Interviewer: The target is the C-terminal region of sporulation initiation factor Spo0A from Eubacteriales: MSMRNIYRKIAKEHGITASEVKREMQGAIDYVYNKIDKSESEKIMQESIPRKGGIPTTEEFIKSLAHKIKR

The starting antibody Fv is: VH: QVQLVQSGAEVKKPGASVKVSCKAFGYFFLFYYIHWVRQAPGQGLEWVGWILPLSGDYRYAQKFQGRVTMTRDTSISTAYMELSRLRSDDTAVYYCARSFVPFSAIPFDYWGQGTMVTVSS VL: DIQMTQSPSSVSASVGDRVTIACQASQSISSSLNWYQQRPGKAPQLLIYKASTLRSGVPSRFSGSGSGTDFTLTINSLQPEDFATYYCQQYYSYPLTFGGGTKLEIK

Modelled complex:
């Protein structure tokens, strides 16, 4: 499922725009990666998410989790 | 097919603790607050608090501060609510429900089936 | 804490009737109000959010209105499946609080 379709599905469920969904999801990821006080399991999970930059994009994050969940 | 499935009914004595689980299916667990809401027999709904699985951040209603702990295990998409020092007026059905991050205008769109907790001597 | 007062506490009506349920907040909550339906023995289900927006899949016979302190849920042309308890809930400030409920019974 494409990221565009994922955002649209969530947007429809909540009566907001796909652009808002993308922004809110990325903001939550940014917050969690930037906070200093993290558990060991949190650090391991964050380190396991492939990414080009210092913080995963929503696409990078969702693709990693979708792969693990759908196995 | 979004679903929240809760652990089974519990019977406890006053002074004990109870831990209720809420397992999420069919959606991105990390991006939805899990709220806990209780309903005493024949009564209305009372918000207990929320946890955000992505961060582990939580907020409790003041009434429960010091007695409730909300946690999650992201590896099995499960949230927990533990209530300690139980008393008879904690007897209620405990529901989990989700709302989307960080959009405070998004309501509780899916609820678990409820877990009856009975506290009696 | 924001207190939510629902009226009436119960109402008796027939299939096909129009029913209006009121919800009043102890202070302005703008439009930060949700409505839930709870059938006996079941979890609540979301009907309306942001005071007036129908959840996808909810029949158009349900409508919500109001802002500030006074809100209404209207059910047009009642169906057998509509006999349930209805709750309003504010999300303007913590703690999140619910109205006391309105039980809609068959006449």
């Amino acid at each position: 499922m494409s990221m565009r379709n994922i955002y649209r599905k969530i947007a429809k469920e909540h009566g907001i725009t796909a652009s808002e969904v993308k922004r809110e999801m990325q903001g939550a990821i940014d917050y969690v990666y930037n906070k200093i006080d993290k558990s060991e399991s949190e650090k391991i999970m964050q380190e396991s998410i492939p990414r080009k930059g210092g913080i995963p994009t929503t696409e990078e994050f969702i693709k990693s989790l979708a792969h693990k969940i759908k196995r | 097919q979004v679903q929240l499935v809760q652990s089974g009914a519990e019977v406890k004595k006053p002074g004990a603790s109870v831990k209720v689980s809420c397992k999420a299916f069919g959606y991105f667990f990390l991006f939805y607050y899990i709220h806990w809401v209780r309903q005493a027999p024949g009564q209305g709904l009372e918000w207990v608090g929320w946890i955000l699985p992505l961060s582990g951040d939580y907020r409790y209603a003041q009434k429960f501060q010091g007695r409730v702990t909300m946690t999650r295990d992201t590896s099995i998409s499960t949230a927990y609510m533990e209530l300690s020092r139980l008393r008879s007026d904690d007897t209620a059905v405990y529901y989990c429900a989700r709302s989307f991050v960080p959009f405070s205008a998004i309501p509780f769109d899916y609820w678990g089936q409820g877990t009856m907790v009975t506290v009696s001597s | 804490d924001i207190q939510m007062t629902q009226s009436p506490s119960s109402v008796s009506a027939s299939v096909g009737d129009r029913v209006t349920i009121a919800c009043q907040a102890s202070q302005s909550i703008s439009s930060s109000l949700n409505w839930y339906q709870q059938r006996p023995g079941k979890a609540p289900q979301l009907l309306i959010y942001k005071a007036s927006t129908l959840r996808s899949g909810v029949p158009s016979r349900f409508s919500g209105s109001g802002s500030g302190t006074d809100f209404t849920l209207t059910i047009n042309s009642l169906q057998p499946e509509d006999f349930a308890t209805y709750y309003c809930q504010q999300y303007y400030s913590y703690p999140l609080t619910f109205g006391g409920g309105t039980k809609l019974e068959i006449k």

Where do they meet?

Designer: On a mostly helical surface. Every structure and outcome here reflects a prediction model's view, not a laboratory measurement. Numbering is sequential along each chain; binder residues carry HC (heavy chain) or LC (light chain), and the rest are the target's. HC loops cover a hydrophobic patch around Met25, Ile29, Phe61 and Ile62, while HC Arg98 forms a salt bridge with Glu13.

Interviewer: The first round is HC Tyr32Thr/Ile106Met. The tyrosine hydrogen-bonds to His14 and rests against it; the isoleucine has no stable contact. What happens?

Designer: The predicted effect is strongly negative, with no reliable pose. Threonine may be too short to reach His14, but either edit could be responsible.

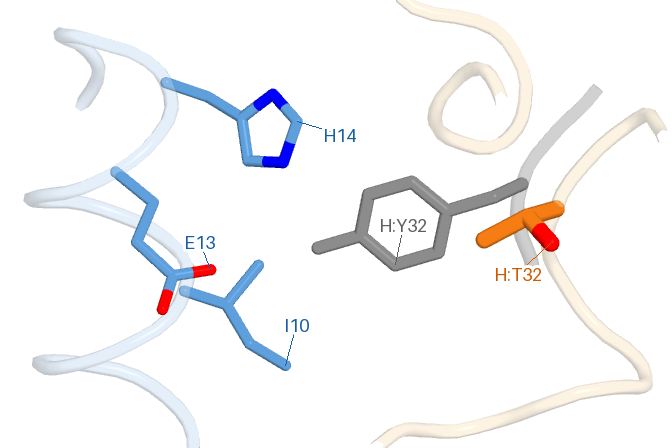
HC Tyr32Thr near Ile10, Glu13 and His14, with the old side chain gray, the new orange and target residues blue. Here and below, any dashes link polar atoms that lie close in one sampled model; the discussion ignores those that don't recur across predictions.

Interviewer: And HC Pro102Gly, where the CDR-H3 proline lies against Glu24?

Designer: It is more likely to bind, by the model, and becomes the incumbent. Glycine only grazes Glu24, and HC Tyr32 stops packing against His14. Contacts don't explain the gain; perhaps the loop benefits from flexibility.

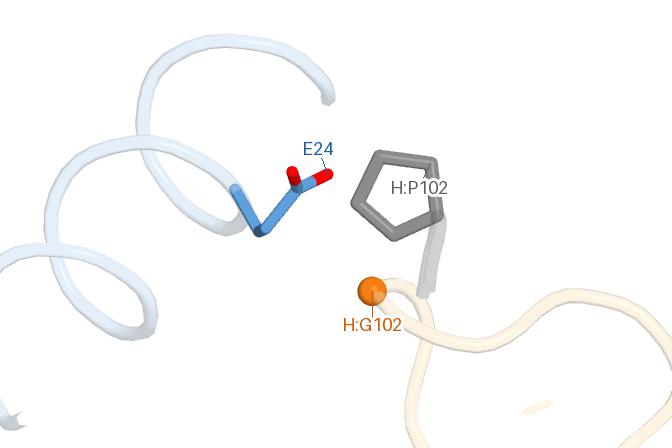
HC Pro102Gly beside Glu24.

Interviewer: What about HC Phe31Leu/Phe100Ser? The first ring touches Met25, Ile29, Phe61 and Ile62; the second, Ile10, His14, Val21 and Met25.

Designer: Binding is far less likely, by the model, and no dependable pose emerges. Shrinking both probably hollows out the hydrophobic core.

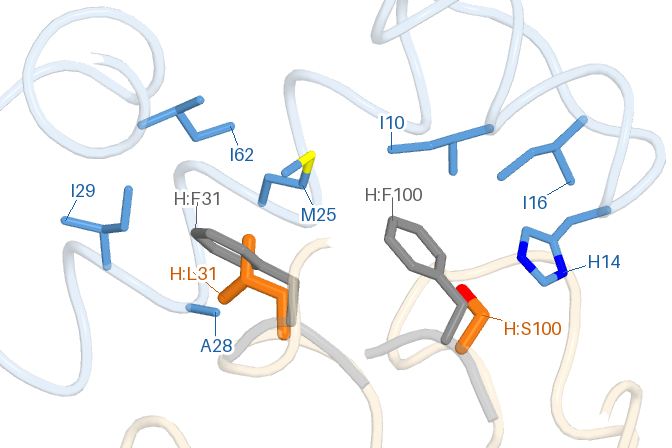
HC Phe31Leu/Phe100Ser laid onto the earlier pose, near Ile10, Met25 and Ile29.

Interviewer: HC Phe31Trp/Val101Trp enlarges that first ring and a valine that brushes Glu24 and Ala28. The result?

Designer: A large negative predicted effect, with placement uncertain. Two bulky indoles may not fit against the helix.

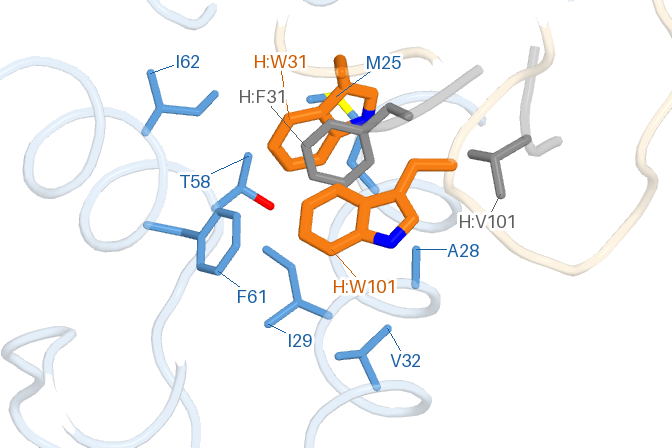
HC Phe31Trp/Val101Trp near Met25, Ala28 and Phe61.

Interviewer: And HC Phe31Leu/Tyr32Phe, altering the same ring and the hydrogen-bond partner of His14?

Designer: The model rates binding far less likely and settles on no pose. Lost aromatic packing, the missing hydroxyl, or both could matter.

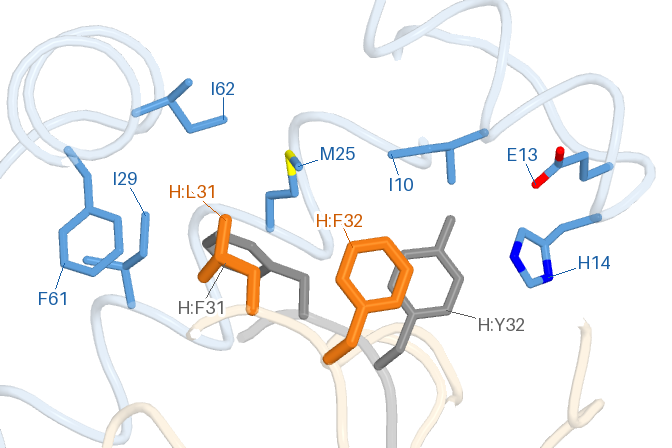
HC Phe31Leu/Tyr32Phe near His14, Met25 and Phe61.

Interviewer: In HC Phe28Leu/Pro107Met, the CDR-H1 phenylalanine touches Ile6 and Ile62, while the CDR-H3 proline lacks a steady partner. How does it fare?

Designer: The predicted effect is positive, so both edits join the incumbent. Leucine keeps only Ile62, and methionine reaches His14. That flexible side chain's added packing may help, though neither edit is isolated.

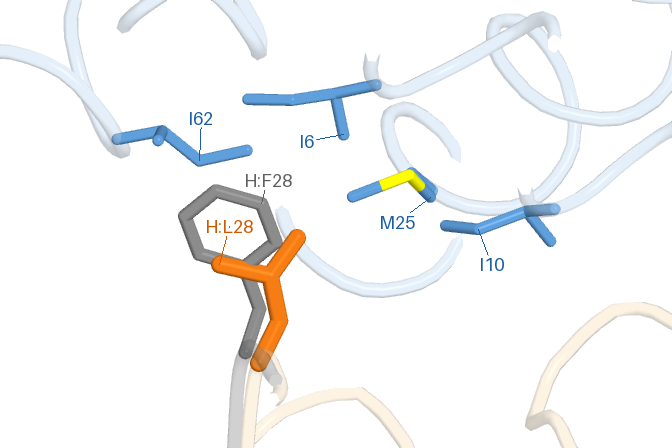
HC Phe28Leu near Ile6, Ile10, Met25 and Ile62.

Interviewer: HC Leu54Trp/Phe103Ser replaces a CDR-H2 leucine on Ala28, Val32 and Phe61, and a ring on His14 and Ile16. What follows?

Designer: It is much less likely to bind, by the model, and lacks a trustworthy pose. Tryptophan plausibly crowds the leucine's niche, while serine could give up packing.

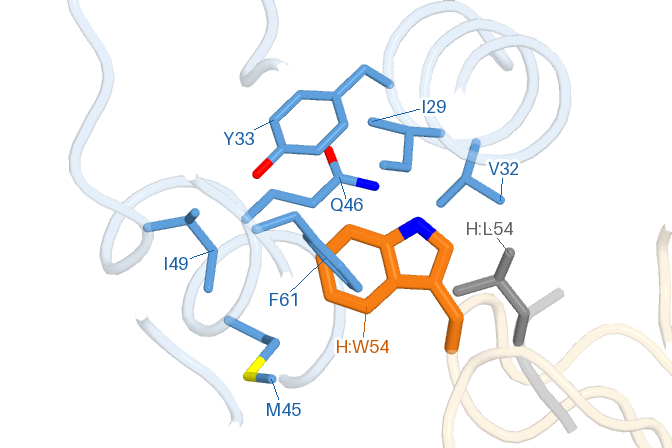
HC Leu54Trp near Ile29, Val32 and Phe61.

Interviewer: And HC Leu30Val/Phe103His, changing a leucine on Phe61 and that same ring?

Designer: The predicted effect is neutral, and the incumbent stays. Valine skims Phe61 and Leu65, and histidine makes a backbone hydrogen bond with Glu24. New contacts, including LC Tyr49 bonding to Gly15's backbone, may offset lost packing.

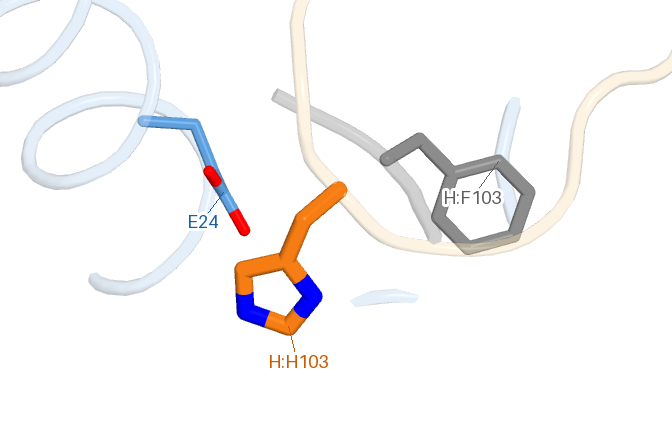
HC Phe103His beside Glu24, with the old binder laid onto the new pose.

Interviewer: What of HC Asp57Asn/Phe100Met? The aspartate hydrogen-bonds to Tyr31; the ring spans Ile10, His14, Val21 and Met25.

Designer: The predicted effect is sharply negative. Asparagine bonds to Lys35 instead, and methionine holds only Ile10 and His14. A slender chain probably cannot cover the ring's footprint, though the switched bond may also cost.

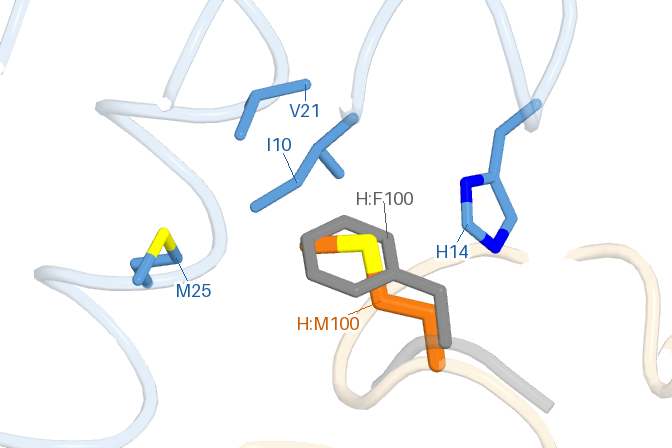
HC Phe100Met among Ile10, His14, Val21 and Met25.

Interviewer: And HC Ala105Leu, at a CDR-H3 position without lasting contact?

Designer: It is about as likely to bind, by the model, and isn't kept. Leucine just brushes His14, while HC Phe103 trades His14 for Glu20 and Glu24, apparently an even exchange.

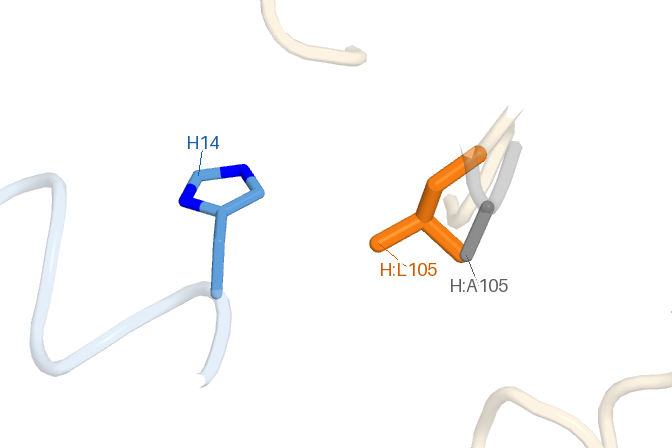
HC Ala105Leu beside His14.

Interviewer: HC Tyr58Thr changes a CDR-H2 residue that also has no regular partner. Any effect?

Designer: Essentially none is predicted, so the incumbent stands. Threonine doesn't engage the target either, suggesting this position lies outside the interface.

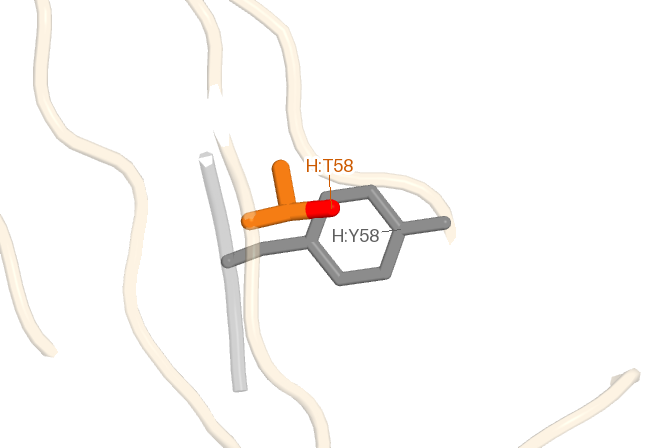
HC Tyr58Thr, with no target residue close enough to draw.

Interviewer: And LC Lys50Leu, where the CDR-L2 lysine makes no consistent contact?

Designer: Binding becomes less likely, by the model. Leucine finds no partner, and HC Phe103 leaves His14 and Ile16 for a backbone hydrogen bond with Glu24. The cost may be indirect, through loop position or lost charge.

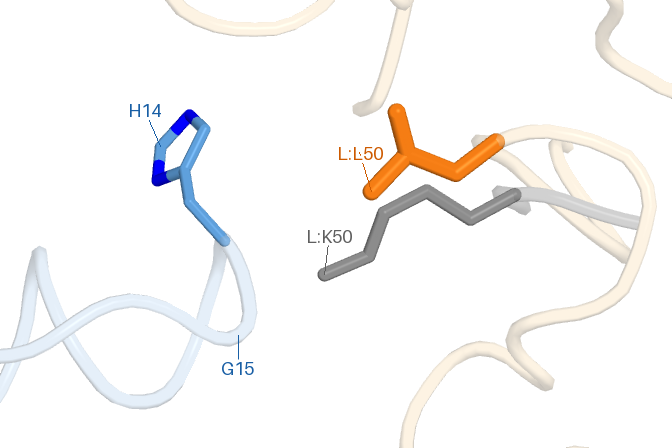
LC Lys50Leu near His14 and Gly15.

Interviewer: HC Gly102Lys/Phe103Lys replaces the glycine grazing Glu24 and the ring on His14 and Ile16. What does the model say?

Designer: The predicted effect is positive, making this the incumbent. HC Lys102 forms a salt bridge with Glu20 and lies along Glu24, which HC Phe100 and HC Val101 now also press against. HC Lys103 has no steady contact. Positive charge probably suits this acidic stretch, though the edits' shares are unknown.

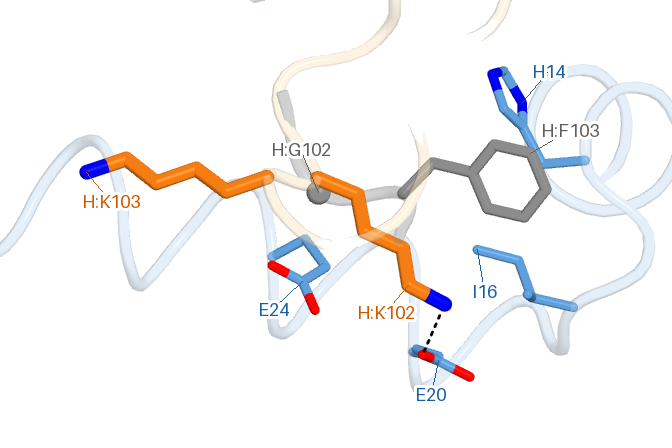
HC Gly102Lys/Phe103Lys near His14, Ile16, Glu20 and Glu24.

Interviewer: What about HC Tyr32Ser/Leu54Val? The tyrosine now only skims Ile10, Glu13 and His14; the leucine still meets Ala28, Val32 and Phe61.

Designer: That is far less likely to bind, by the model. Serine has no stable contact and valine misses Ala28. Other residues gain packing, so contacts explain the drop only partly; the smaller side chains may leave gaps.

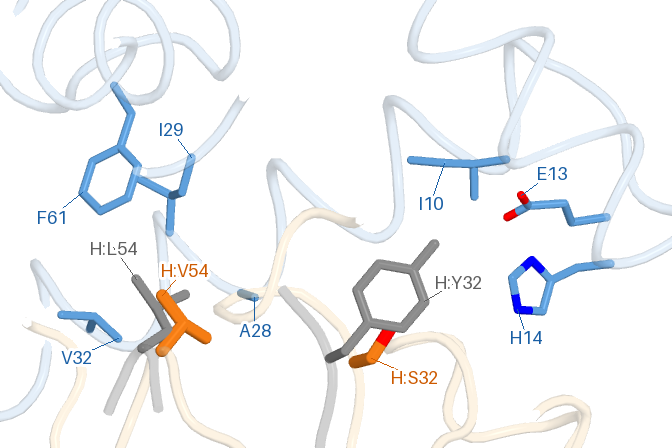
HC Tyr32Ser/Leu54Val near His14, Ala28, Val32 and Phe61.

Interviewer: And HC Tyr32Val/Met107Lys, changing that tyrosine and the methionine on His14?

Designer: A strongly negative effect is predicted, without a credible pose. Losing the ring or partly burying a charge could disturb the fit around His14.

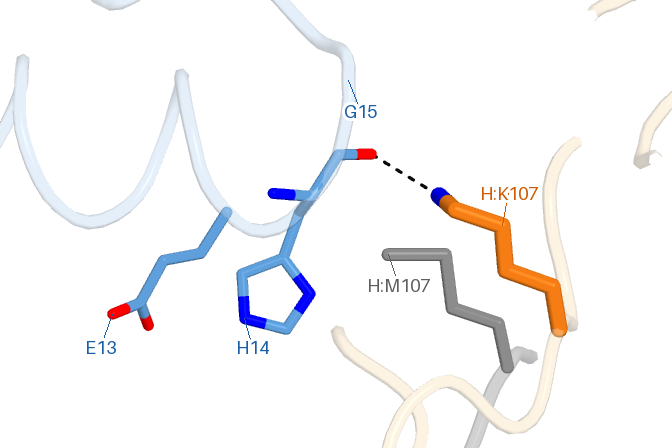
HC Met107Lys near Glu13, His14 and Gly15.

Interviewer: HC Leu54Trp/Val101Tyr replaces the leucine on Ala28, Val32 and Phe61 and the valine on Glu24 and Ala28. The outcome?

Designer: By the model, binding is much less likely, and the pose is unresolved. Both positions face Ala28, where two large rings probably lack room.

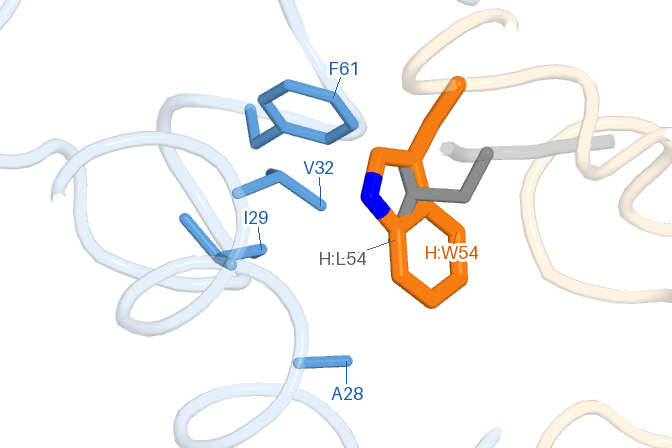
HC Leu54Trp near Ala28, Ile29, Val32 and Phe61.

Interviewer: And HC Ser55Tyr/Lys102Phe? The serine has a backbone hydrogen bond with Lys35; the lysine engages Glu20 and Glu24.

Designer: The predicted effect is large and negative. Tyrosine leans on Tyr31 and Val32, and phenylalanine on His14, Ile16 and Glu24. However, the Lys35 bond, the Glu20 salt bridge and HC Asp57's hold on Tyr31 vanish. Added packing apparently cannot replace those polar links.

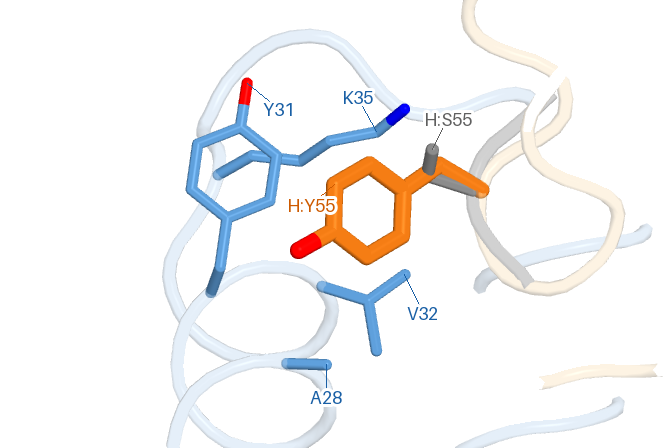
HC Ser55Tyr near Ala28, Tyr31, Val32 and Lys35.

Interviewer: Which design leads overall?

Designer: HC Phe28Leu/Pro102Lys/Phe103Lys/Pro107Met, far more likely to bind than the start, by the model, and with a confidently predicted interface: VH: QVQLVQSGAEVKKPGASVKVSCKAFGYLFLFYYIHWVRQAPGQGLEWVGWILPLSGDYRYAQKFQGRVTMTRDTSISTAYMELSRLRSDDTAVYYCARSFVKKSAIMFDYWGQGTMVTVSS VL: DIQMTQSPSSVSASVGDRVTIACQASQSISSSLNWYQQRPGKAPQLLIYKASTLRSGVPSRFSGSGSGTDFTLTINSLQPEDFATYYCQQYYSYPLTFGGGTKLEIK

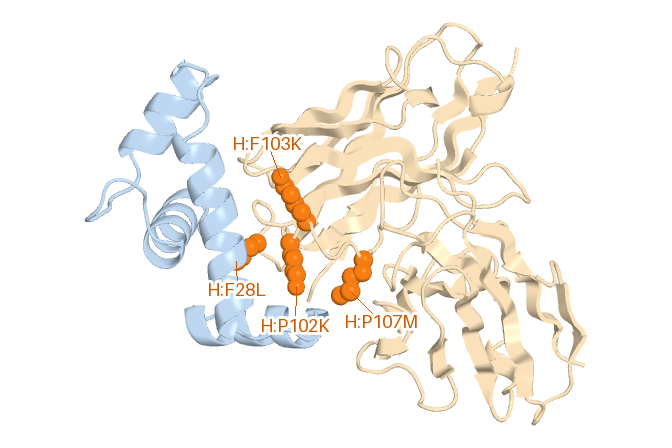
The final complex, target pale blue and binder pale orange, with side chains differing from the start as orange spheres.

Interviewer: What does this target want from a binder?

Designer: The predictions favor a closely fitted hydrophobic core: aromatic HC Phe31 and HC Phe100 around Met25, with moderately sized aliphatic HC Leu54 and HC Val101 by Ala28. Around it, they favor positive charges, HC Arg98 at Glu13 and HC Lys102 at Glu20, hydrogen bonds from HC Ser55 and HC Asp57, and HC Tyr32 and HC Met107 near His14. HC positions 58, 103 and 105 appear more tolerant. The predictions disfavor resizing the core residues, replacing HC Tyr32 or LC Lys50, and trading polar links for rings, although most of that evidence comes from paired edits.